Scientist: The target is an excisionase family DNA-binding protein from Actinomycetes: MRTLEASSVPQRELDELSTLAERLPEHSPLRECLVNLRDSVVAGQDFSFVANEQQLTPSAAAKIIGVSRGHVYKLMDSNALPFVRVGNDRRTTFGDVQAFIAGQQDERQKMAVRAAHPSRTRETARAEQQG

The starting design is an 83-residue minibinder: DNIYYFRFTKEGLYIPHIKDGKITYFKIDNGEHAKLFFEAFFESDSFAEMLRRLSKALDFFEKNGEIKSEEDFKKAYEYVFSN

The two are predicted to dock like this:
């Protein structure tokens, strides 16, 4: 796996990426990916390509999730984020971190839908204690 | 950080993109096409090399259509990844 610095990408390569994206059908997932990559580089964001099985430290997982390292340990302790031990250290995977983020995002959307439909939300709120 | 990851499945290549704690997915449905794009993204040493490989992959697909056999994949791979 390699991190590429946004500052190392000259404008001509950004223009070439745009041209490649235009060769793909409008709304194709690959075109959307290429446009997203271009916009990220223009915004000065570094990027990495990582396999799902890539092991991550708690610190790396924290950066990806957007929480503290200590919070990641709490997620691991509560079995919300799977991990393995490597000596005195813990490791998770990108695939597990991705599944955690996707699960949180989906639960937030379900809560928003329930709030928009009071009859169903009232029954669920009694059961779940929404706070 | 802006992070692109690969999830290769029998149904295609998923590229999750994580930004600001939100996740979106790009799915490439053709399995052999997904394999070529995965190699271009993952194995390239520079942005320029990645672009060249993507361009050659698109050239191949536009000329030859879908990759439906191991033999077609080998031809596509050699075309895309040879110098």
């Amino acid at each position: 796996m390699r991190t590429l610095e946004a500052s190392s990408v000259p404008q001509r390569e950004l223009d070439e990426l745009s041209t490649l994206a235009e060769r793909l059908p409008e709304h194709s997932p690959l075109r959307e990916c290429l446009v997203n990559l271009r916009d990220s580089v223009v915004a000065g964001q570094d990027f990495s390509f990582v396999a799902n099985e890539q092991q991550l430290t708690p610190s790396a997982a924290a950066k990806i999730i957007g929480v503290s390292r200590g919070h990641v340990y709490k997620l691991m302790d509560s079995n919300a984020l799977p991990f393995v031990r490597v000596g005195n250290d813990r490791r998770t995977t990108f695939g597990d971190v991705q599944a955690f983020i996707a699960g949180q995002q989906d639960e937030r959307q379900k809560m928003a839908v329930r709030a928009a439909h009071p009859s169903r939300t009232r029954e669920t709120a009694r059961a779940e204690q929404q706070g | 950080d802006n992070i692109y990851y690969f999830r290769f499945t029998k149904e295609g290549l998923y590229i999750p993109h994580i930004k600001d704690g939100k996740i979106t997915y790009f799915k490439i449905d053709n399995g052999e096409h997904a394999k070529l794009f995965f190699e271009a993204f993952f194995e390239s040493d520079s942005f320029a090399e990645m672009l060249r490989r993507l361009s050659k992959a698109l050239d191949f697909f536009e000329k030859n259509g879908e990759i439906k056999s191991e033999e077609d994949f080998k031809k596509a791979y050699e075309y895309v990844f040879s110098n």

Where do they meet?

Colleague: The binder's first strand pairs with the target strand around S48 and V50. Its helices cover a hydrophobic surface including target L20, L30, L37 and F49, with target R23 at the edge. All the structures, and every gain, loss or tie, are computed rather than measured.

Scientist: Binder F6, in the first strand, rests against target F49. Is the F6->Y variant's binding stronger or weaker?

Colleague: Stronger, by prediction. Y6 hydrogen-bonds to target N36 and the L37 backbone, and contacts L37, F47 and F49. The hydroxyl probably anchors the ring in a mostly hydrophobic site. This becomes the best design so far, the base and comparison for each variant until it is replaced.

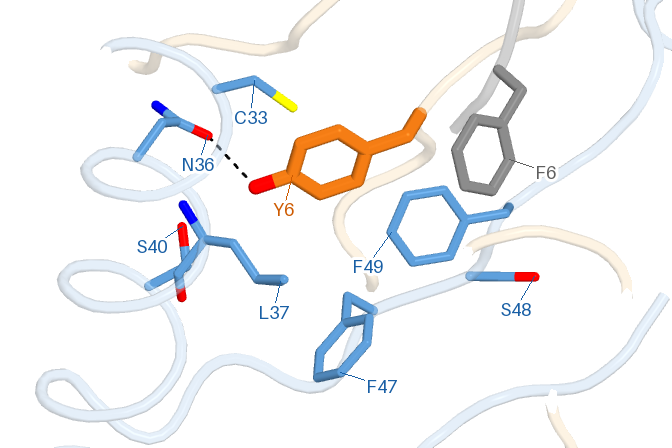
F6->Y near target N36, L37 and F49, with the old binder laid onto the new pose, the old side chain gray, the new one orange and target residues blue. Throughout, dashed lines are the polar contacts of just the one model drawn; some don't hold up in repeat predictions, and the text doesn't count them.

Scientist: Binder E62, in the second helix, forms a salt bridge with target R23. Does E62->Q make a better, worse or equivalent binder?

Colleague: A worse one is predicted. Q62 still hydrogen-bonds to R23, but a neutral amide gives up the charge attraction, which likely explains the loss.

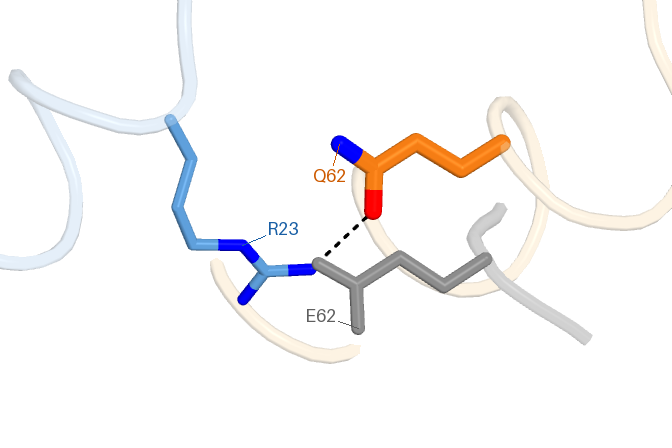
E62->Q beside target R23.

Scientist: Binder S44, in the loop between the helices, grazes target R2. Does S44->E raise, lower or preserve binding?

Colleague: It lowers predicted binding. E44 makes a backbone hydrogen bond to R2 but no salt bridge, and binder F37 loses contact with target L24. The cause is unclear from these small changes.

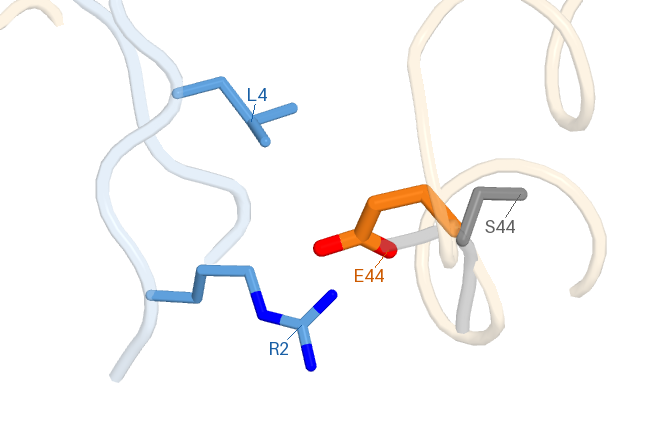
S44->E with target R2 and L4.

Scientist: Binder T9, in the first strand, touches target N52, while F41, in the first helix, meets target C33, L34 and F49. Is T9->D with F41->M worth synthesizing for tighter binding?

Colleague: Likely yes: predicted binding improves, and both mutations carry forward. D9 adds a hydrogen bond to N52, despite lying near the like-charged target E53. M41 keeps C33 and F49 but leaves L34. The new bond or methionine's flexibility could help, but neither is isolated.

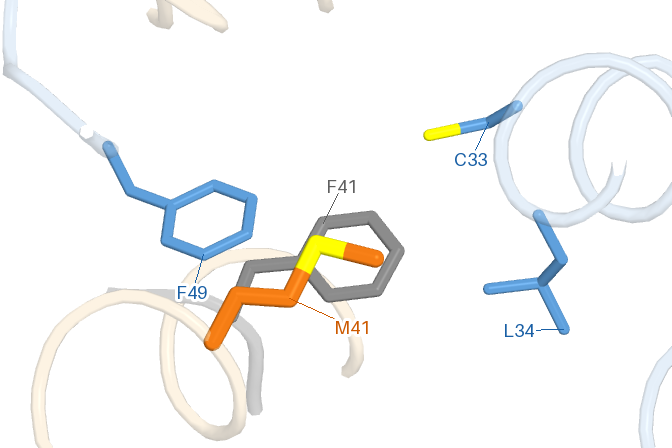
F41->M among target C33, L34 and F49.

Scientist: Binder Y5, in the first strand, lies against target S48, V50 and F94, and loop residue D20 brushes target R126. Is binding impaired by Y5->V with D20->I?

Colleague: Yes, in the prediction. V5 keeps V50 and F94 but loses S48, and I20 finds no lasting partner. Valine may be too small to replace the ring, though losing the aspartate could also matter.

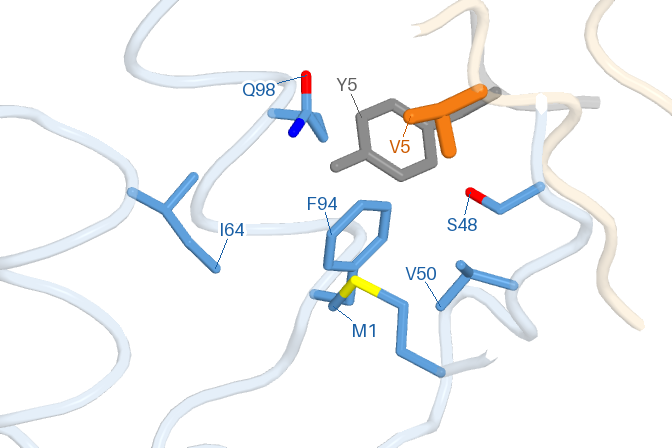
Y5->V near target S48, V50 and F94.

Scientist: In the best design so far, Y6 hydrogen-bonds to target N36, S40 and the L37 backbone. Up, down or flat: where does Y6->F send binding?

Colleague: Down, as modelled. F6 retains the ring contacts and strand pairing, but those side-chain hydrogen bonds vanish. Since only the hydroxyl is removed, this supports its role as an anchor.

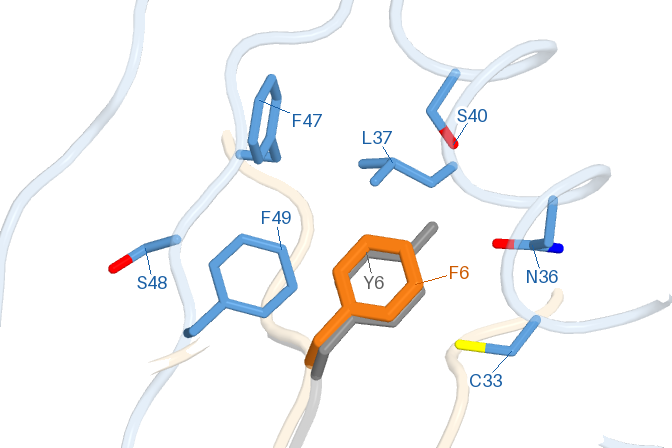
Y6->F beside target N36, L37 and S40.

Scientist: Binder Y4, in the first strand, touches target S40 and Q45. Binder F47, in the second helix, meets target V9, E13 and the target's own F47. Is binding stronger or weaker with Y4->E and F47->L?

Colleague: It is predicted to be weaker. E4 hydrogen-bonds to S40, while binder Y6 loses its bond there. L47 no longer reaches target F47, and binder M50 loses target L37. Competition for the serine and thinner hydrophobic packing are both plausible causes.

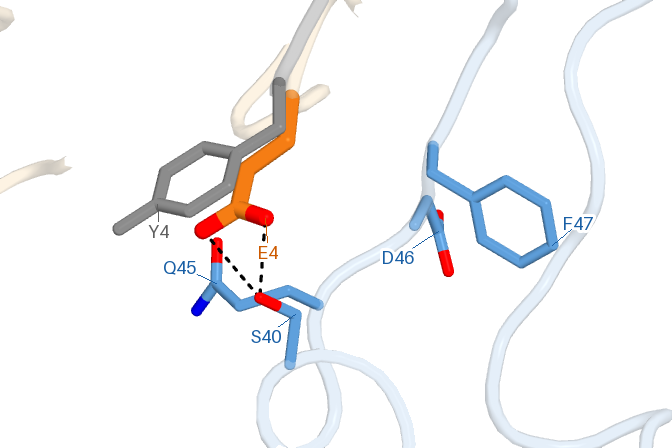
Y4->E near target S40, Q45 and D46.

Scientist: Binder Y5 covers target S48, V50 and F94, and L58, in the second helix, contacts target L20, R23 and L24. Evaluate Y5->I with L58->F: better, worse or equivalent?

Colleague: A far worse binder, by prediction. I5 loses S48, F58 loses L20, and binder F37 loses target L24. A rigid ring may fit poorly at 58 while isoleucine covers too little at 5, but their shares cannot be separated.

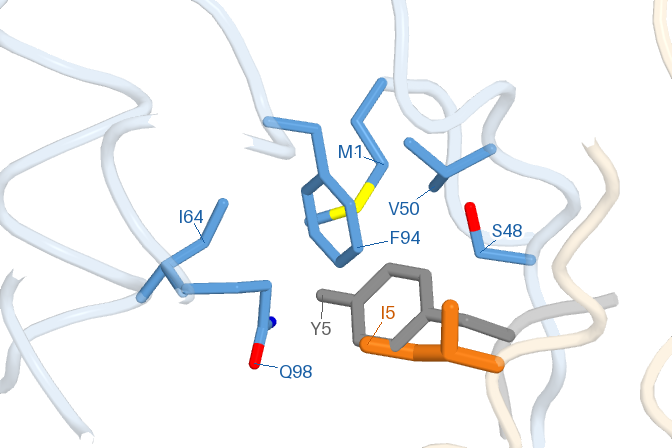
Y5->I with target S48, V50 and F94.

Scientist: Consider L54->F, in the second helix, where leucine only skims target L20 and L34. Does it raise, lower or preserve binding?

Colleague: It roughly preserves computed binding, and L54 stays. F54 settles against target L17, L20 and L34, but binder F37 loses target L24 and binder F42 loses target F49. The gains and losses may cancel.

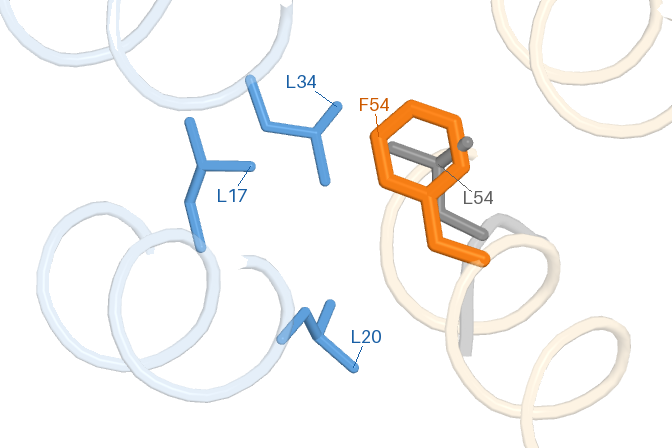
L54->F among target L17, L20 and L34.

Scientist: Binder Y6 bonds to target N36, S40 and the L37 backbone, and L58 rests on target L20, R23 and L24. If I want tighter binding, is Y6->F with L58->I worth making?

Colleague: No, it is expected to bind worse. I58 keeps leucine's partners, whereas F6 gives up the hydroxyl's hydrogen bonds. Y6->F is unfavorable alone, making it the likelier cause.

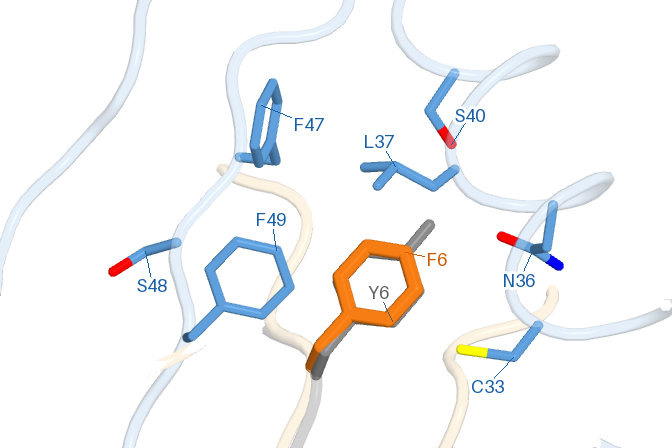
Y6->F near target C33, L37 and F49.

Scientist: Binder A34, in the first helix, has marginal contact with target L30. Does A34->V impair binding?

Colleague: No, predicted binding is preserved. V34 has no consistent target contact, so its extra bulk seems to add nothing, and it is not adopted.

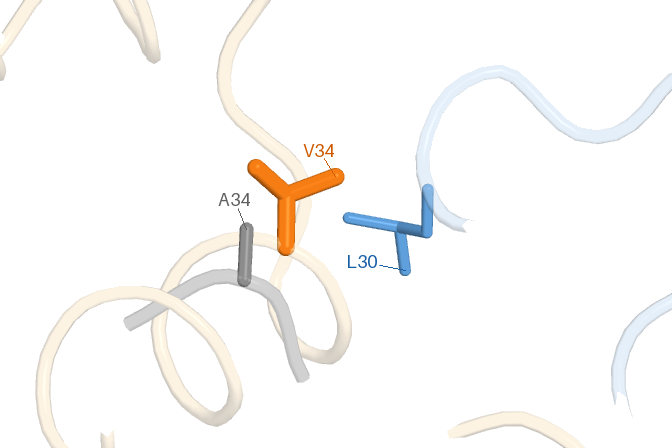
A34->V beside target L30.

Scientist: Binder K19, in the second strand, has no regular partner on the target. With K19->Y, is binding up, down or flat?

Colleague: Flat, as computed, so K19 remains. Y19 finds no partner either, and binder D9 loses some packing against target N52. An aromatic ring presumably needs a surface within reach to be useful.

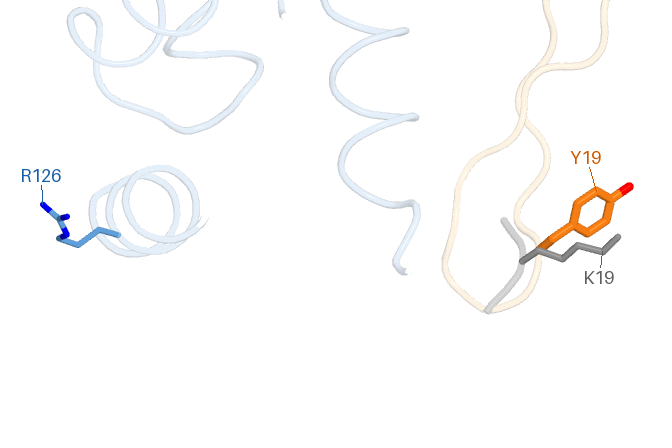
K19->Y with target R126.

Scientist: Besides its hydrogen bonds, binder Y6 has ring contacts with target N36, L37, F47 and F49, and L58 meets target L20, R23 and L24. Do Y6->Q and L58->M together make binding stronger or weaker?

Colleague: Weaker, in the prediction. M58 keeps the same neighbors, but Q6 merely brushes target V50, and even its strand pairing disappears. This suggests that a polar group alone cannot stand in for tyrosine.

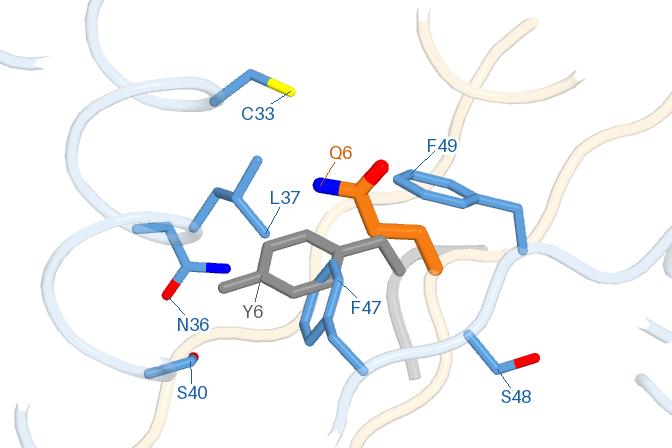
Y6->Q near target N36, L37, F47 and F49.

Scientist: Binder I3, in the loop before the first strand, leans on target T3, D46 and F47. Is the I3->E variant better, worse or equivalent?

Colleague: It is modelled as a worse binder. E3 loses those contacts and only grazes target Q45. A carboxylate is probably a poor substitute for a hydrophobic group beside a phenyl ring and an aspartate.

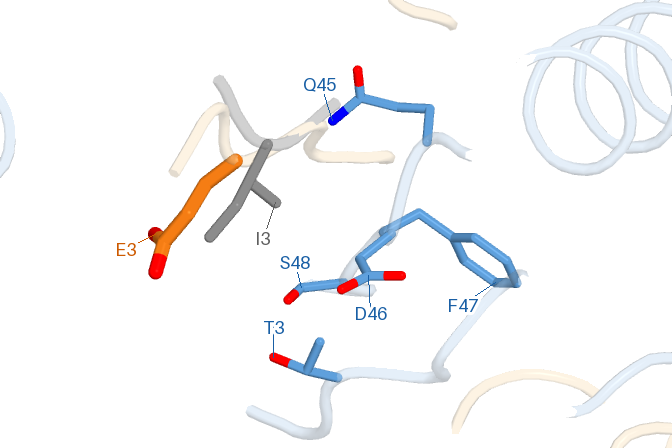
I3->E with target T3, Q45, D46 and F47.

Scientist: Binder Y5 contacts target S48, V50 and F94. Binder K22, in the third strand, touches target Q105 and forms a salt bridge with D106. Does Y5->F with K22->R raise, lower or preserve binding?

Colleague: It preserves predicted binding, and neither mutation is kept. Both residues retain their partners, and F5 adds target M1. The ring at 5 and the positive charge at 22 seem sufficient for those contacts.

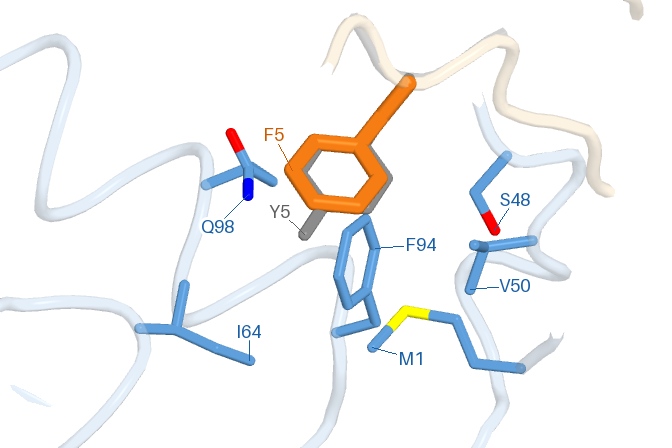
Y5->F near target M1, S48, V50 and F94.

Scientist: Binder F42, in the first helix, touches target F49, and L58 sits against target L20, R23 and L24. Is F42->S with L58->I worth synthesizing for tighter binding?

Colleague: Yes, it is predicted to bind better, and it becomes the best design so far. S42 and I58 keep those partners. Binder F38 gains target A51 and binder D45 gains a backbone hydrogen bond to target R2, though binder F8 loses its backbone bond to target V50. A smaller residue at 42 may let its neighbors settle, but neither mutation can be credited alone.

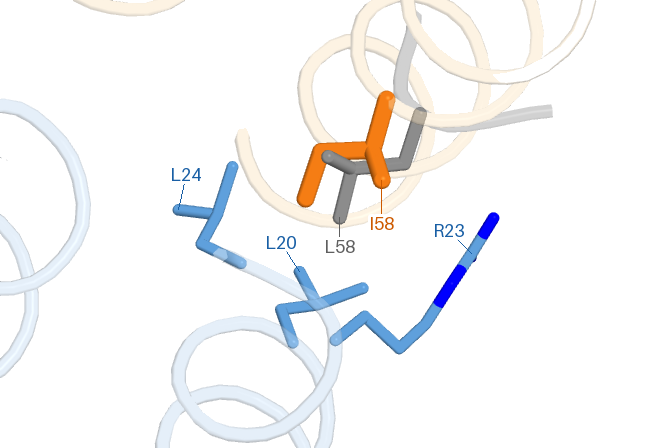
L58->I among target L20, R23 and L24.

Scientist: Binder M41 contacts target C33 and F49, and L51, in the second helix, nestles among target E13, E16, L17 and L20. Is binding impaired by M41->R with L51->P?

Colleague: Yes, severely, by prediction. R41 loses C33, and P51 has only glancing contact with L17 and L20. Proline can disrupt a helix, and arginine brings charge to a hydrophobic patch, so either could be costly.

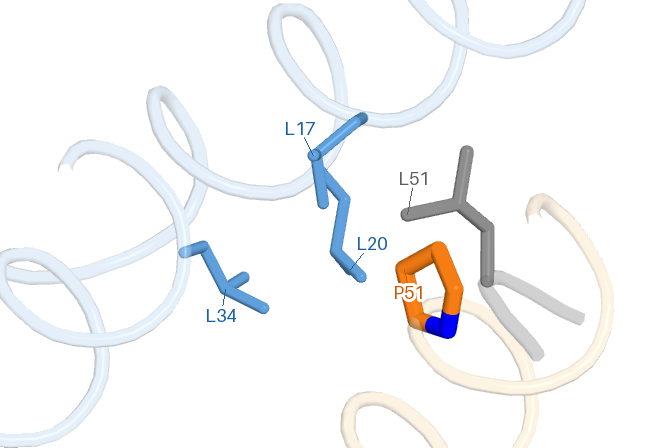
L51->P near target L17, L20 and L34, with the old binder laid onto the new pose.

Scientist: Binder S42 touches target F49, and A48, in the second helix, just reaches target E13. Up, down or flat for S42->K with A48->S?

Colleague: Computed binding is flat, and neither carries forward. K42 skims target F49 and A51, and S48 remains marginal. Binder D45 trades its backbone bond to target R2 for a salt bridge. Both positions appear to tolerate polar residues.

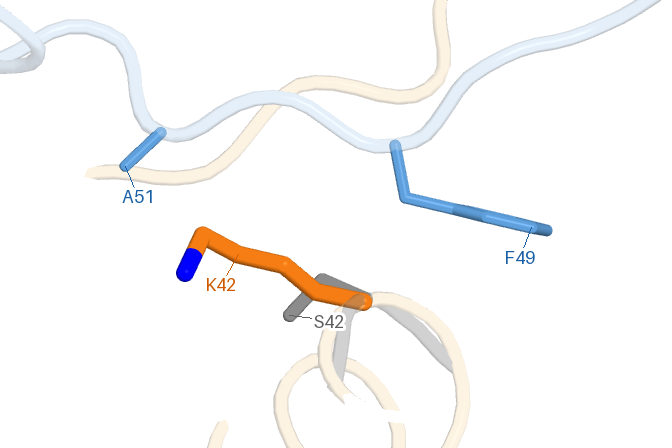
S42->K beside target F49 and A51.

Scientist: Binder F8, in the first strand, pairs backbone to backbone with target N52, and M41 lies against target C33 and F49. Is binding stronger or weaker with F8->E and M41->L?

Colleague: Much weaker, as predicted. E8 loses the pairing, L41 only brushes target C33 and L37, and binder I3 loses its contacts too. Changes at both ends of the strand suggest it is displaced, though either mutation could be responsible.

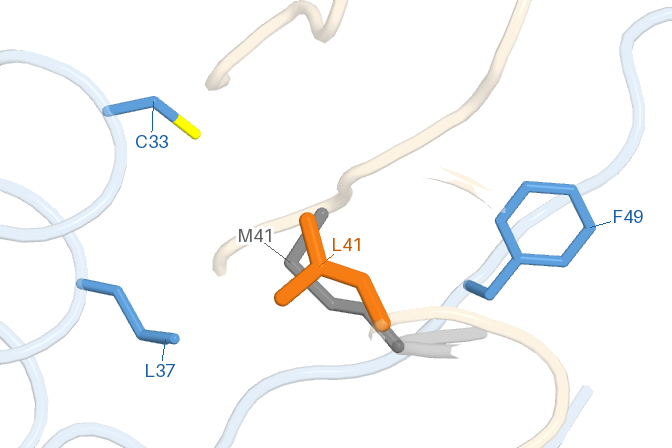
M41->L with target C33, L37 and F49.

Scientist: Which design is best overall?

Colleague: The one combining F6->Y, T9->D, F41->M, F42->S and L58->I. It is predicted to bind far better than the start, with a confidently modelled interface. Its sequence is: DNIYYYRFDKEGLYIPHIKDGKITYFKIDNGEHAKLFFEAMSESDSFAEMLRRLSKAIDFFEKNGEIKSEEDFKKAYEYVFSN

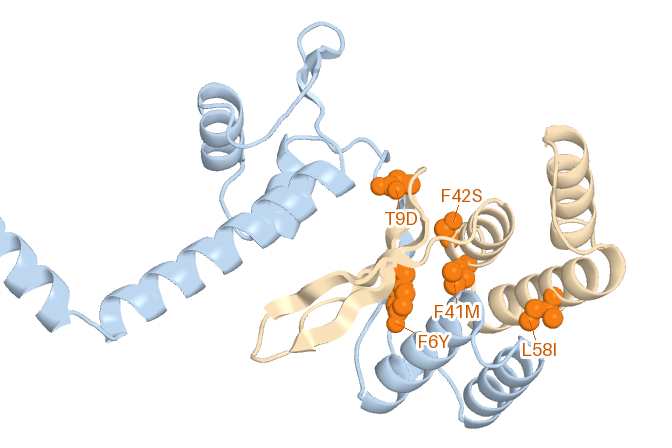
The final complex, with the target pale blue, the binder pale orange and side chains that differ from the start as orange spheres.

Scientist: What does this target want from a binder?

Colleague: The predictions favor a strand paired along target D46 to N52, with tyrosine at binder position 6. Its ring meets target L37, F47 and F49 while its hydroxyl reaches N36 and S40. Along that binder segment, they favor hydrophobic I3 and, judging from paired mutations, aromatic residues at 4, 5 and 8.

On the binder's helices, they favor hydrophobic M41, F47 and L51, an aliphatic residue at 58, and a negative charge at 62 facing target R23. Binder D9, M41, S42 and I58 arrive in pairs, so their individual value is uncertain.

Extra bulk at binder 19, 34 or 54 brings no predicted gain. The predictions argue against removing the hydroxyl or ring at 6, neutralizing 62, or placing glutamate at 3 or 44. With less certainty about each one, they also disfavor glutamate at 4 or 8, arginine or leucine at 41, proline at 51 and phenylalanine at 58.